User: How can a minibinder grip a site where exposed hydrophobic loops lie among arginines and lysines? The target is a flavodoxin-like domain-containing protein from Actinomycetota.

Target sequence: MNALVVYESLWGNTAAIAHAIAEGIGPNTRVAHTGEIDPAEAATVDLLVVGAPVHAFGLPTSGTKASVATRRVAPGDLEPELDQPPVRDWLARIQSGTGIAAAFDTRVRGPLGRGGASKIEKLLESKGFRVAHVSQGFLIANEKNPKSAASMLREGEIERARQWGAELAVLAL

Starting binder: MTEEEEDEAEFRANWPADRAEFRRMAAEGDELAIEFLEVPLEDAEDIARLWAIGERMMDRLGIRT

In silico complex, binder last:
Amino acid sequence: MNALVVYESLWGNTAAIAHAIAEGIGPNTRVAHTGEIDPAEAATVDLLVVGAPVHAFGLPTSGTKASVATRRVAPGDLEPELDQPPVRDWLARIQSGTGIAAAFDTRVRGPLGRGGASKIEKLLESKGFRVAHVSQGFLIANEKNPKSAASMLREGEIERARQWGAELAVLAL
Amino acid sequence: MTEEEEDEAEFRANWPADRAEFRRMAAEGDELAIEFLEVPLEDAEDIARLWAIGERMMDRLGIRT
Repeated sequence: MNALVVYESLWGNTAAIAHAIAEGIGPNTRVAHTGEIDPAEAATVDLLVVGAPVHAFGLPTSGTKASVATRRVAPGDLEPELDQPPVRDWLARIQSGTGIAAAFDTRVRGPLGRGGASKIEKLLESKGFRVAHVSQGFLIANEKNPKSAASMLREGEIERARQWGAELAVLAL
Repeated sequence: MTEEEEDEAEFRANWPADRAEFRRMAAEGDELAIEFLEVPLEDAEDIARLWAIGERMMDRLGIRT
């Protein structure tokens, strides 16, 4: 079984969840951000998992990146990653898919945390993938001035992501 | 349907639930929730304004997803 996990990440949380999912799927699962992998690879896999952070009712846009770039960052504070192509643009470049797919996001509770994984799910379906599992949201805490990538994930979310990866691997058999 | 039209349709479909939550926030004095509720939901420009207010809320709250 050939699996690929692709993500866009601003603060490292989505990247950490992507890696945990891949660990759960199996040791040979490829993990890449949207700038590291050609969308054409999506047509070659049995299982495609795609994730992004939720930003104000949806997936990050160029406007999101511009807004995040203007946030104040004190010396020593975690800086956002702004060079990863938007996941919606990466998905749009897929011509067609034939495999199984799943979507995830990293979010807060409430309306500001909606619209990420559900949008990815719809985009994957529009390309021909069979979406085999309900999309998953992984929760972050509102942490002022985080110092380390991925430090905002709520306790237990990494392990939950790993377990979800194992579930996806079973479905892809 | 264009990708923008799909995004707008999804936002409209969730609007009643979103609006209810923003009403609770506004009742507690949240200035951005008050601003959010003042935007009419008439056209794509209105939706773009609502999304921009959402980005300002993310920034003010320090949310890092």

Reply: It has to cover nonpolar surface while leaving charged groups a partner or access to water. All structures here are computed, and every effect is a model's estimate, not a measurement.

Initially, the binder's first helix pairs acidic side chains with target R88, R114 and K119. Binder F11, F22, F36 and W51 surround target F57, the third helix covers target L112, and the tail reaches target W11 and T106.

User: What's the likely effect of F36W with L61Y?

Reply: Likely a large gain in binding. In the second helix, W36 keeps the contact with target F57. In the third, Y61 lies against target L112, whereas leucine made a backbone hydrogen bond to target N142. Larger aromatics may cover these hydrophobic residues better, though neither substitution is tested alone. Both carry forward.

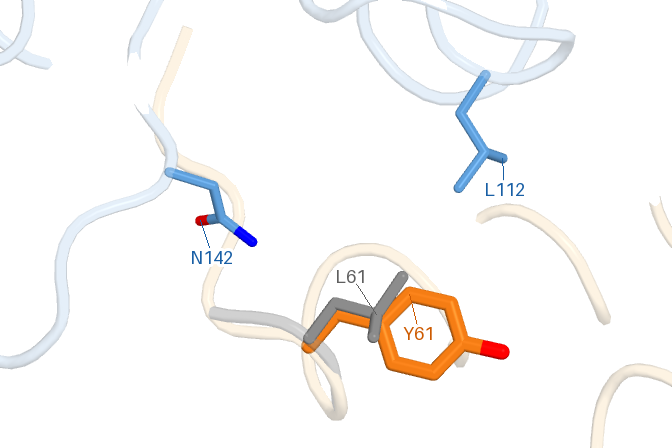
L61Y beside target L112 and N142, with the old side chain gray, the new one orange and target residues blue. Throughout, dashed lines are the polar contacts of just the one model drawn; a bond that most other predictions lack is treated as absent in the text.

User: Is it correct to say that the E55R variant outperforms the best design so far?

Reply: No, predicted binding is on par. This third-helix position trades a hydrogen bond to target H55 and contact with target A56 for contact with target T64. Its negative charge seems dispensable, but E55 stays.

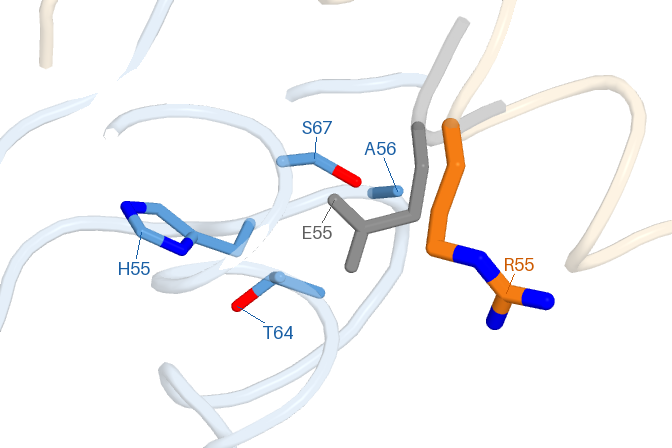
E55R near target H55, A56 and T64.

User: Should I expect E21W to boost binding?

Reply: Yes, a boost is likely. Glutamate in the first helix touches only target P111, while tryptophan spans target R109, G110 and P111. Its flat ring plausibly suits a loop where glycine leaves the backbone accessible. W21 is kept.

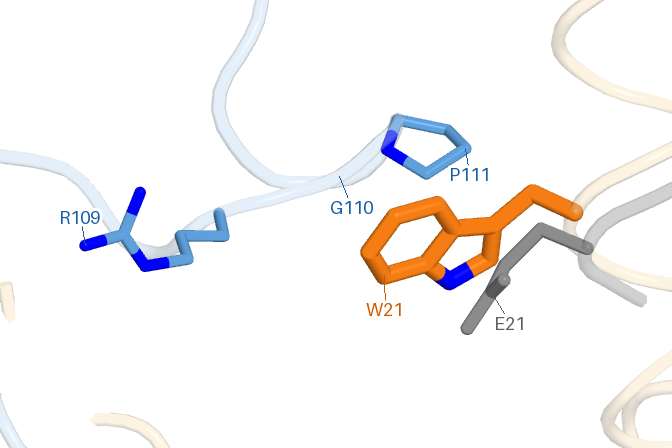
E21W beside target R109, G110 and P111.

User: By your best estimate, does E55L with R64K strengthen, weaken or preserve binding?

Reply: Preserves it, by this estimate. L55 touches target A56 and T64 but gives up glutamate's hydrogen bonds. In the tail, K64 rests on target W11, P146 and M152 as arginine does, probably because both have a long hydrocarbon stem. Neither is adopted.

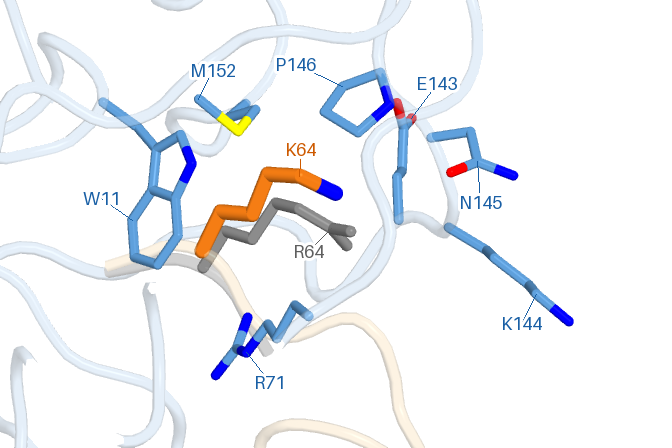
R64K among target W11, P146 and M152.

User: What's the likely effect of D18K with R64D?

Reply: Likely a large loss in binding, so both are dropped. The binder cannot be placed reliably, leaving only the old contacts to reason from. D18, in the first helix, forms a salt bridge with target R114, which lysine could repel. Aspartate at 64 may be too short and polar for target W11 and P146.

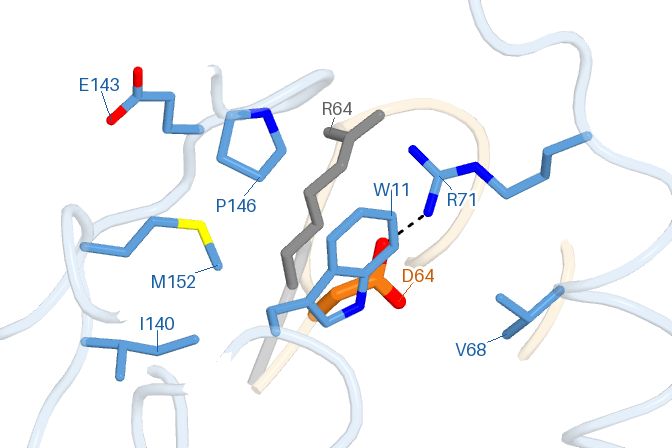
R64D with target W11, R71 and P146.

User: Does the variant with D7P and Y61M outperform the best design so far?

Reply: No, it is predicted to fall far short. Binder position 7 loses its salt bridge to target K119, and proline may disturb the first helix. M61 makes a backbone hydrogen bond to target N142 but lacks tyrosine's contact with target L112. Either change could be responsible.

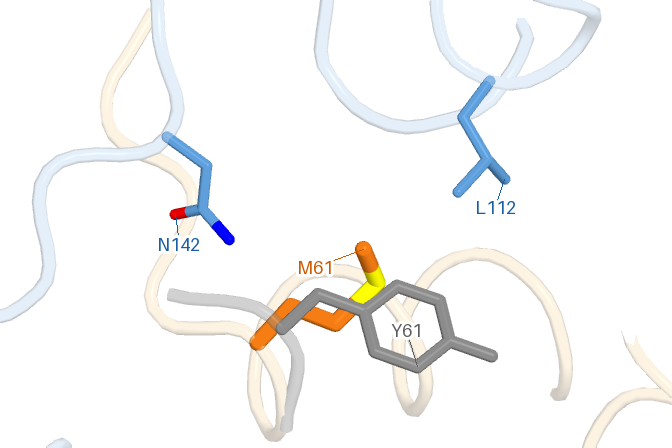
Y61M near target L112 and N142.

User: Should I expect D46T to boost binding?

Reply: No, expect a decline. Neither residue at this third-helix position touches the target consistently, so the contacts do not explain the result.

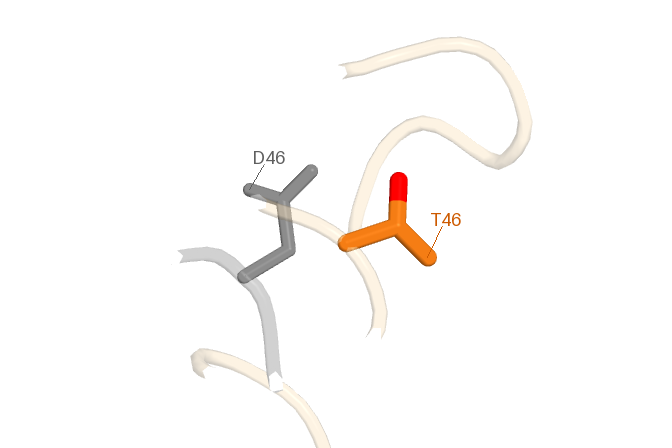
D46T, with no target residue close enough to draw.

User: Would you estimate that D18T with E42D strengthens, weakens or preserves binding?

Reply: Weakens it, by this estimate. T18 still touches target P111 but loses the salt bridge to target R114. Binder loop position 42 has no lasting target contact either way, so the missing charge at 18 is the likelier cause.

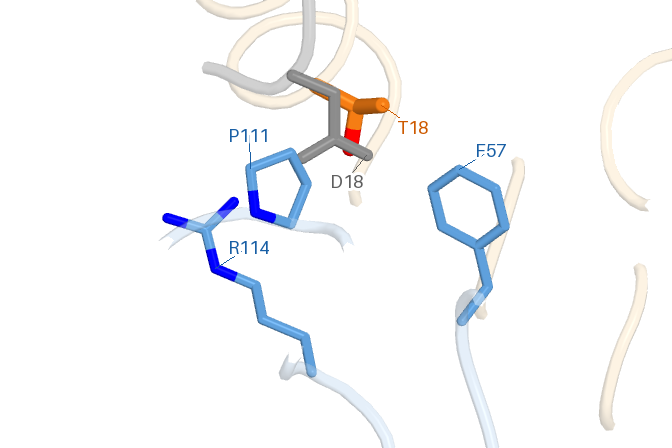
D18T beside target F57, P111 and R114.

User: What's the likely effect of R60K with I63V?

Reply: Likely no real change. Neither residue at 60, in the third helix, engages the target steadily. In the tail, V63 retains isoleucine's contact with target V108 and adds a backbone hydrogen bond to target R71. A smaller branched side chain seems sufficient, but neither substitution is kept.

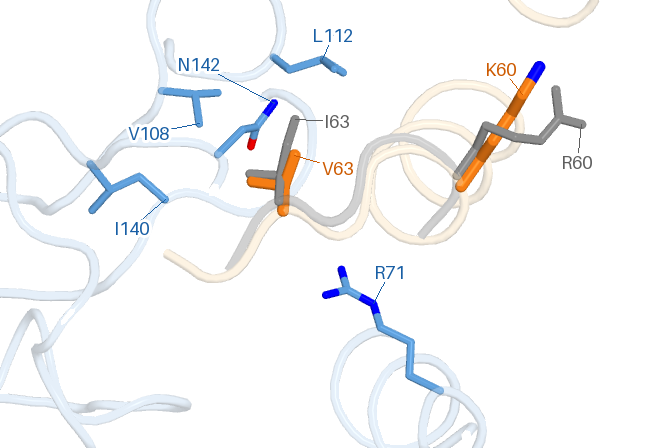
I63V and R60K with target R71, V108 and L112.

User: Is it correct that D18E with G62P beats the best design so far?

Reply: No, predicted binding is much weaker. E18 preserves the contacts with target P111 and R114. P62 reaches target R71 and N142, which glycine did not, while binder D59 loses its salt bridge to that arginine. Proline may restrict the turn into the tail, though the longer acid at 18 could also matter.

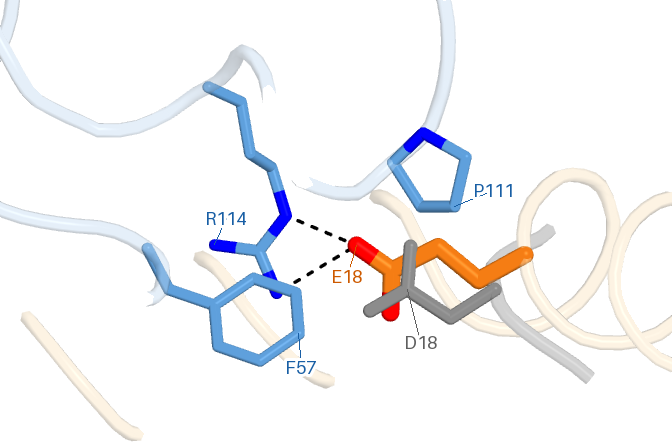
D18E beside target F57, P111 and R114.

User: Should I expect a boost from E55L with R64L?

Reply: No, expect no change. L55 again replaces hydrogen bonds with nonpolar contact. L64 exchanges target M152 for target R71, keeping contact with target W11 and P146 and the backbone hydrogen bond to target N13. Position 64 apparently needs no positive charge. The best design so far stands.

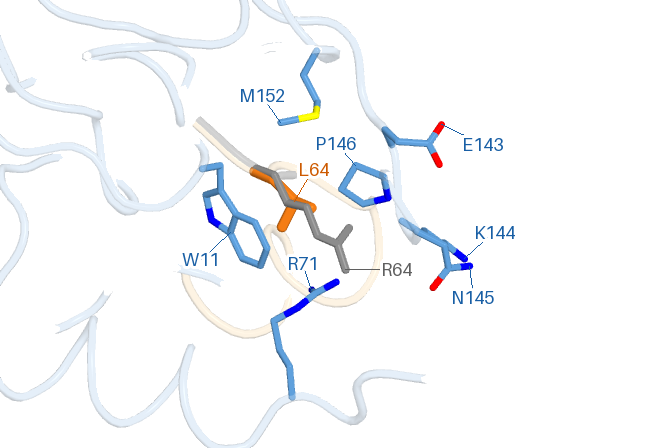
R64L among target W11, R71 and P146.

User: What's your estimate for W21S: stronger, weaker or preserved binding?

Reply: Weaker, by this estimate. Serine touches target P111 but no longer reaches target R109 and G110, supporting the idea that tryptophan helps by covering that loop.

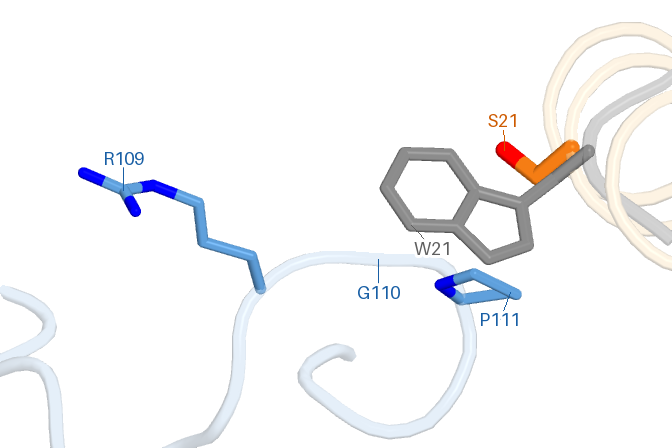
W21S beside target R109, G110 and P111.

User: What's the likely effect of W21E with T65I?

Reply: Likely a large loss in binding. E21 undoes the earlier gain, touching only target P111. At the binder's end, I65 still sits against target P53, T106 and I140, but the hydrogen bonds to target N13, V54 and T106 disappear. Losing threonine's hydroxyl, which bonds to the backbone of target V54, may add to the cost.

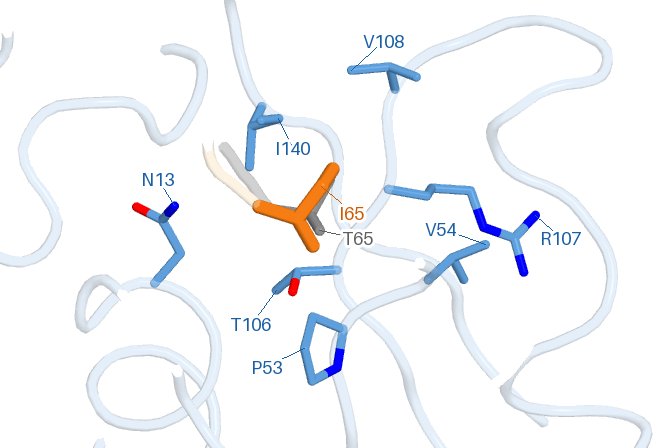
T65I among target N13, P53, V54 and T106.

User: Does the variant with M57T and R64K outperform the best design so far?

Reply: No, it is predicted to underperform. T57, in the third helix, still touches target L112, but binder Y61 no longer does. K64 retains arginine's contacts and was tolerated earlier, so losing methionine's long nonpolar side chain is the more plausible cause.

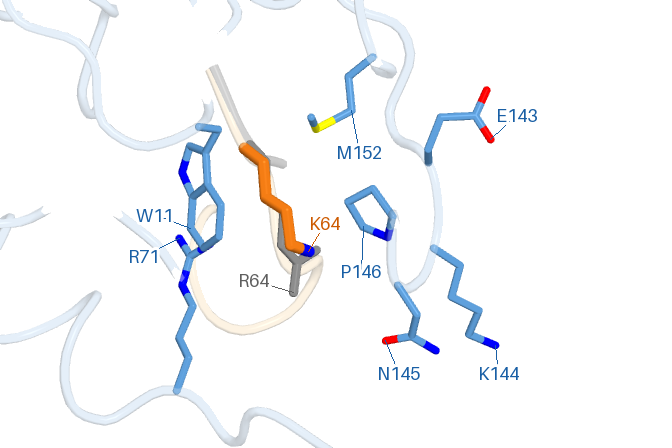
R64K near target W11, R71, P146 and M152.

User: Should I expect R60K with Y61L to boost binding?

Reply: No, expect a decline. Position 60 remains without a steady partner, while L61 swaps contact with target L112 for a backbone hydrogen bond to target N142. Since R60K was tolerated in another pair, the missing ring probably matters more.

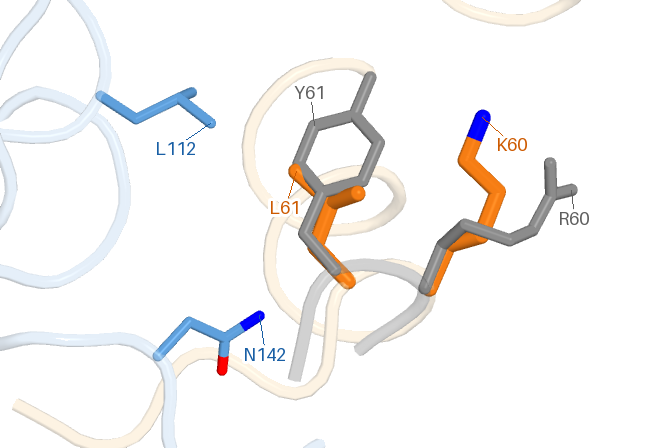
Y61L and R60K with target L112 and N142.

User: Would you estimate that A13E strengthens, weakens or preserves binding?

Reply: Preserves it, by this estimate. Neither side chain at this first-helix position makes lasting contact with the target. A13 stays.

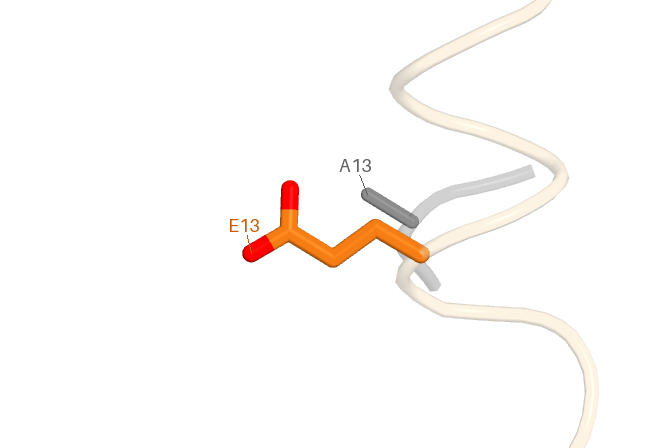
A13E, with no target residue near enough to show.

User: What's the likely effect of E10Q with W21D?

Reply: Likely a gain in binding. In the first helix, Q10 gives up a salt bridge with target K122 to lie against target G115 and hydrogen-bond to its backbone. D21 covers less of the loop than tryptophan but keeps target P111 and joins binder D18 in pairing with target R114. These polar contacts may outweigh the lost coverage, though the two contributions cannot be separated. Both carry forward.

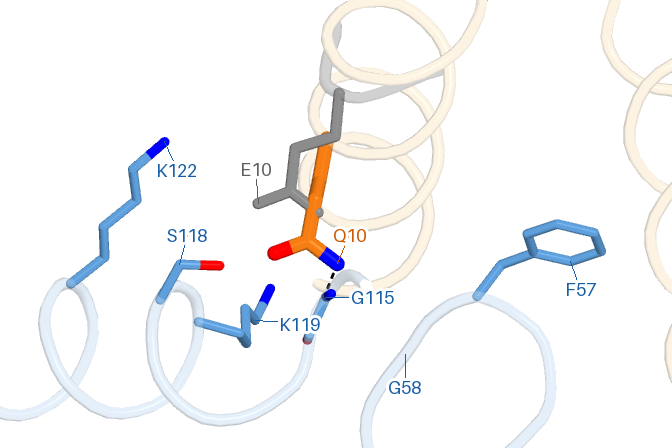
E10Q near target G115, S118 and K122.

User: Is it correct that F22T with D59Y beats the best design so far?

Reply: No, predicted binding is far weaker. In the first helix, F22 lies against target F57 and P111, whereas threonine only grazes the proline. Y59 touches target R71 as aspartate does. A gap in the aromatic cluster is the likelier explanation.

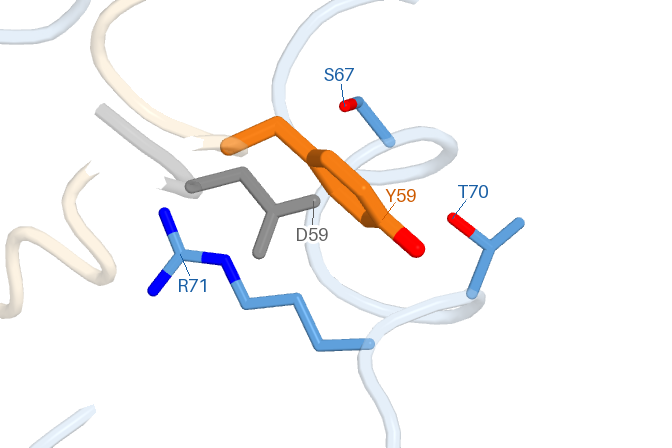
D59Y near target S67, T70 and R71.

User: Should I expect F22L alone to boost binding?

Reply: No, expect a decline. Leucine keeps target P111 but loses target F57, and binder M58 slips off target L112. Hydrophobicity alone seems insufficient without the ring's reach, so F22 stays.

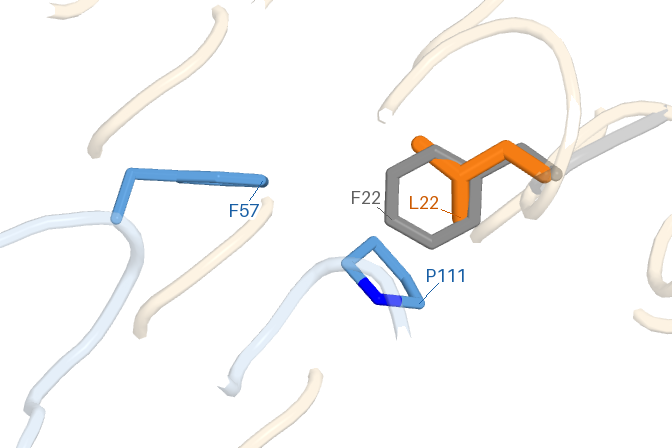
F22L beside target F57 and P111.

User: Which design is best overall, and what does this target want?

Reply: The best carries E10Q, E21D, F36W and L61Y. Its interface is confidently modelled, and it is predicted to bind far better than the start.

Final binder: MTEEEEDEAQFRANWPADRADFRRMAAEGDELAIEWLEVPLEDAEDIARLWAIGERMMDRYGIRT

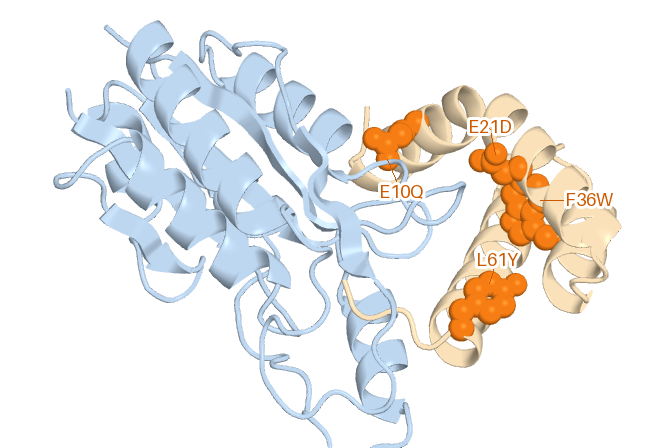
The final complex, with the target pale blue, the binder pale orange and side chains that differ from the start as orange spheres.

The predictions favor aromatics at binder positions 11, 22, 36 and 51 around target F57, with the clearest evidence for F22, and binder M57, M58 and Y61 over target L112. They favor acids at 7 and 18, facing target K119 and R114. Binder position 21 can cover the target loop with tryptophan or, better still when accompanied by Q10, pair with target R114 through aspartate. In the tail, they favor keeping flexible G62 and hydrogen-bonding T65, although that evidence comes from paired substitutions.

Binder position 55 tolerates glutamate, arginine or leucine, and 64 accepts arginine, lysine or leucine. The predictions argue against shrinking F22 or replacing D46 with threonine and, less directly, against proline at 7 or 62, lysine at 18 and aspartate at 64.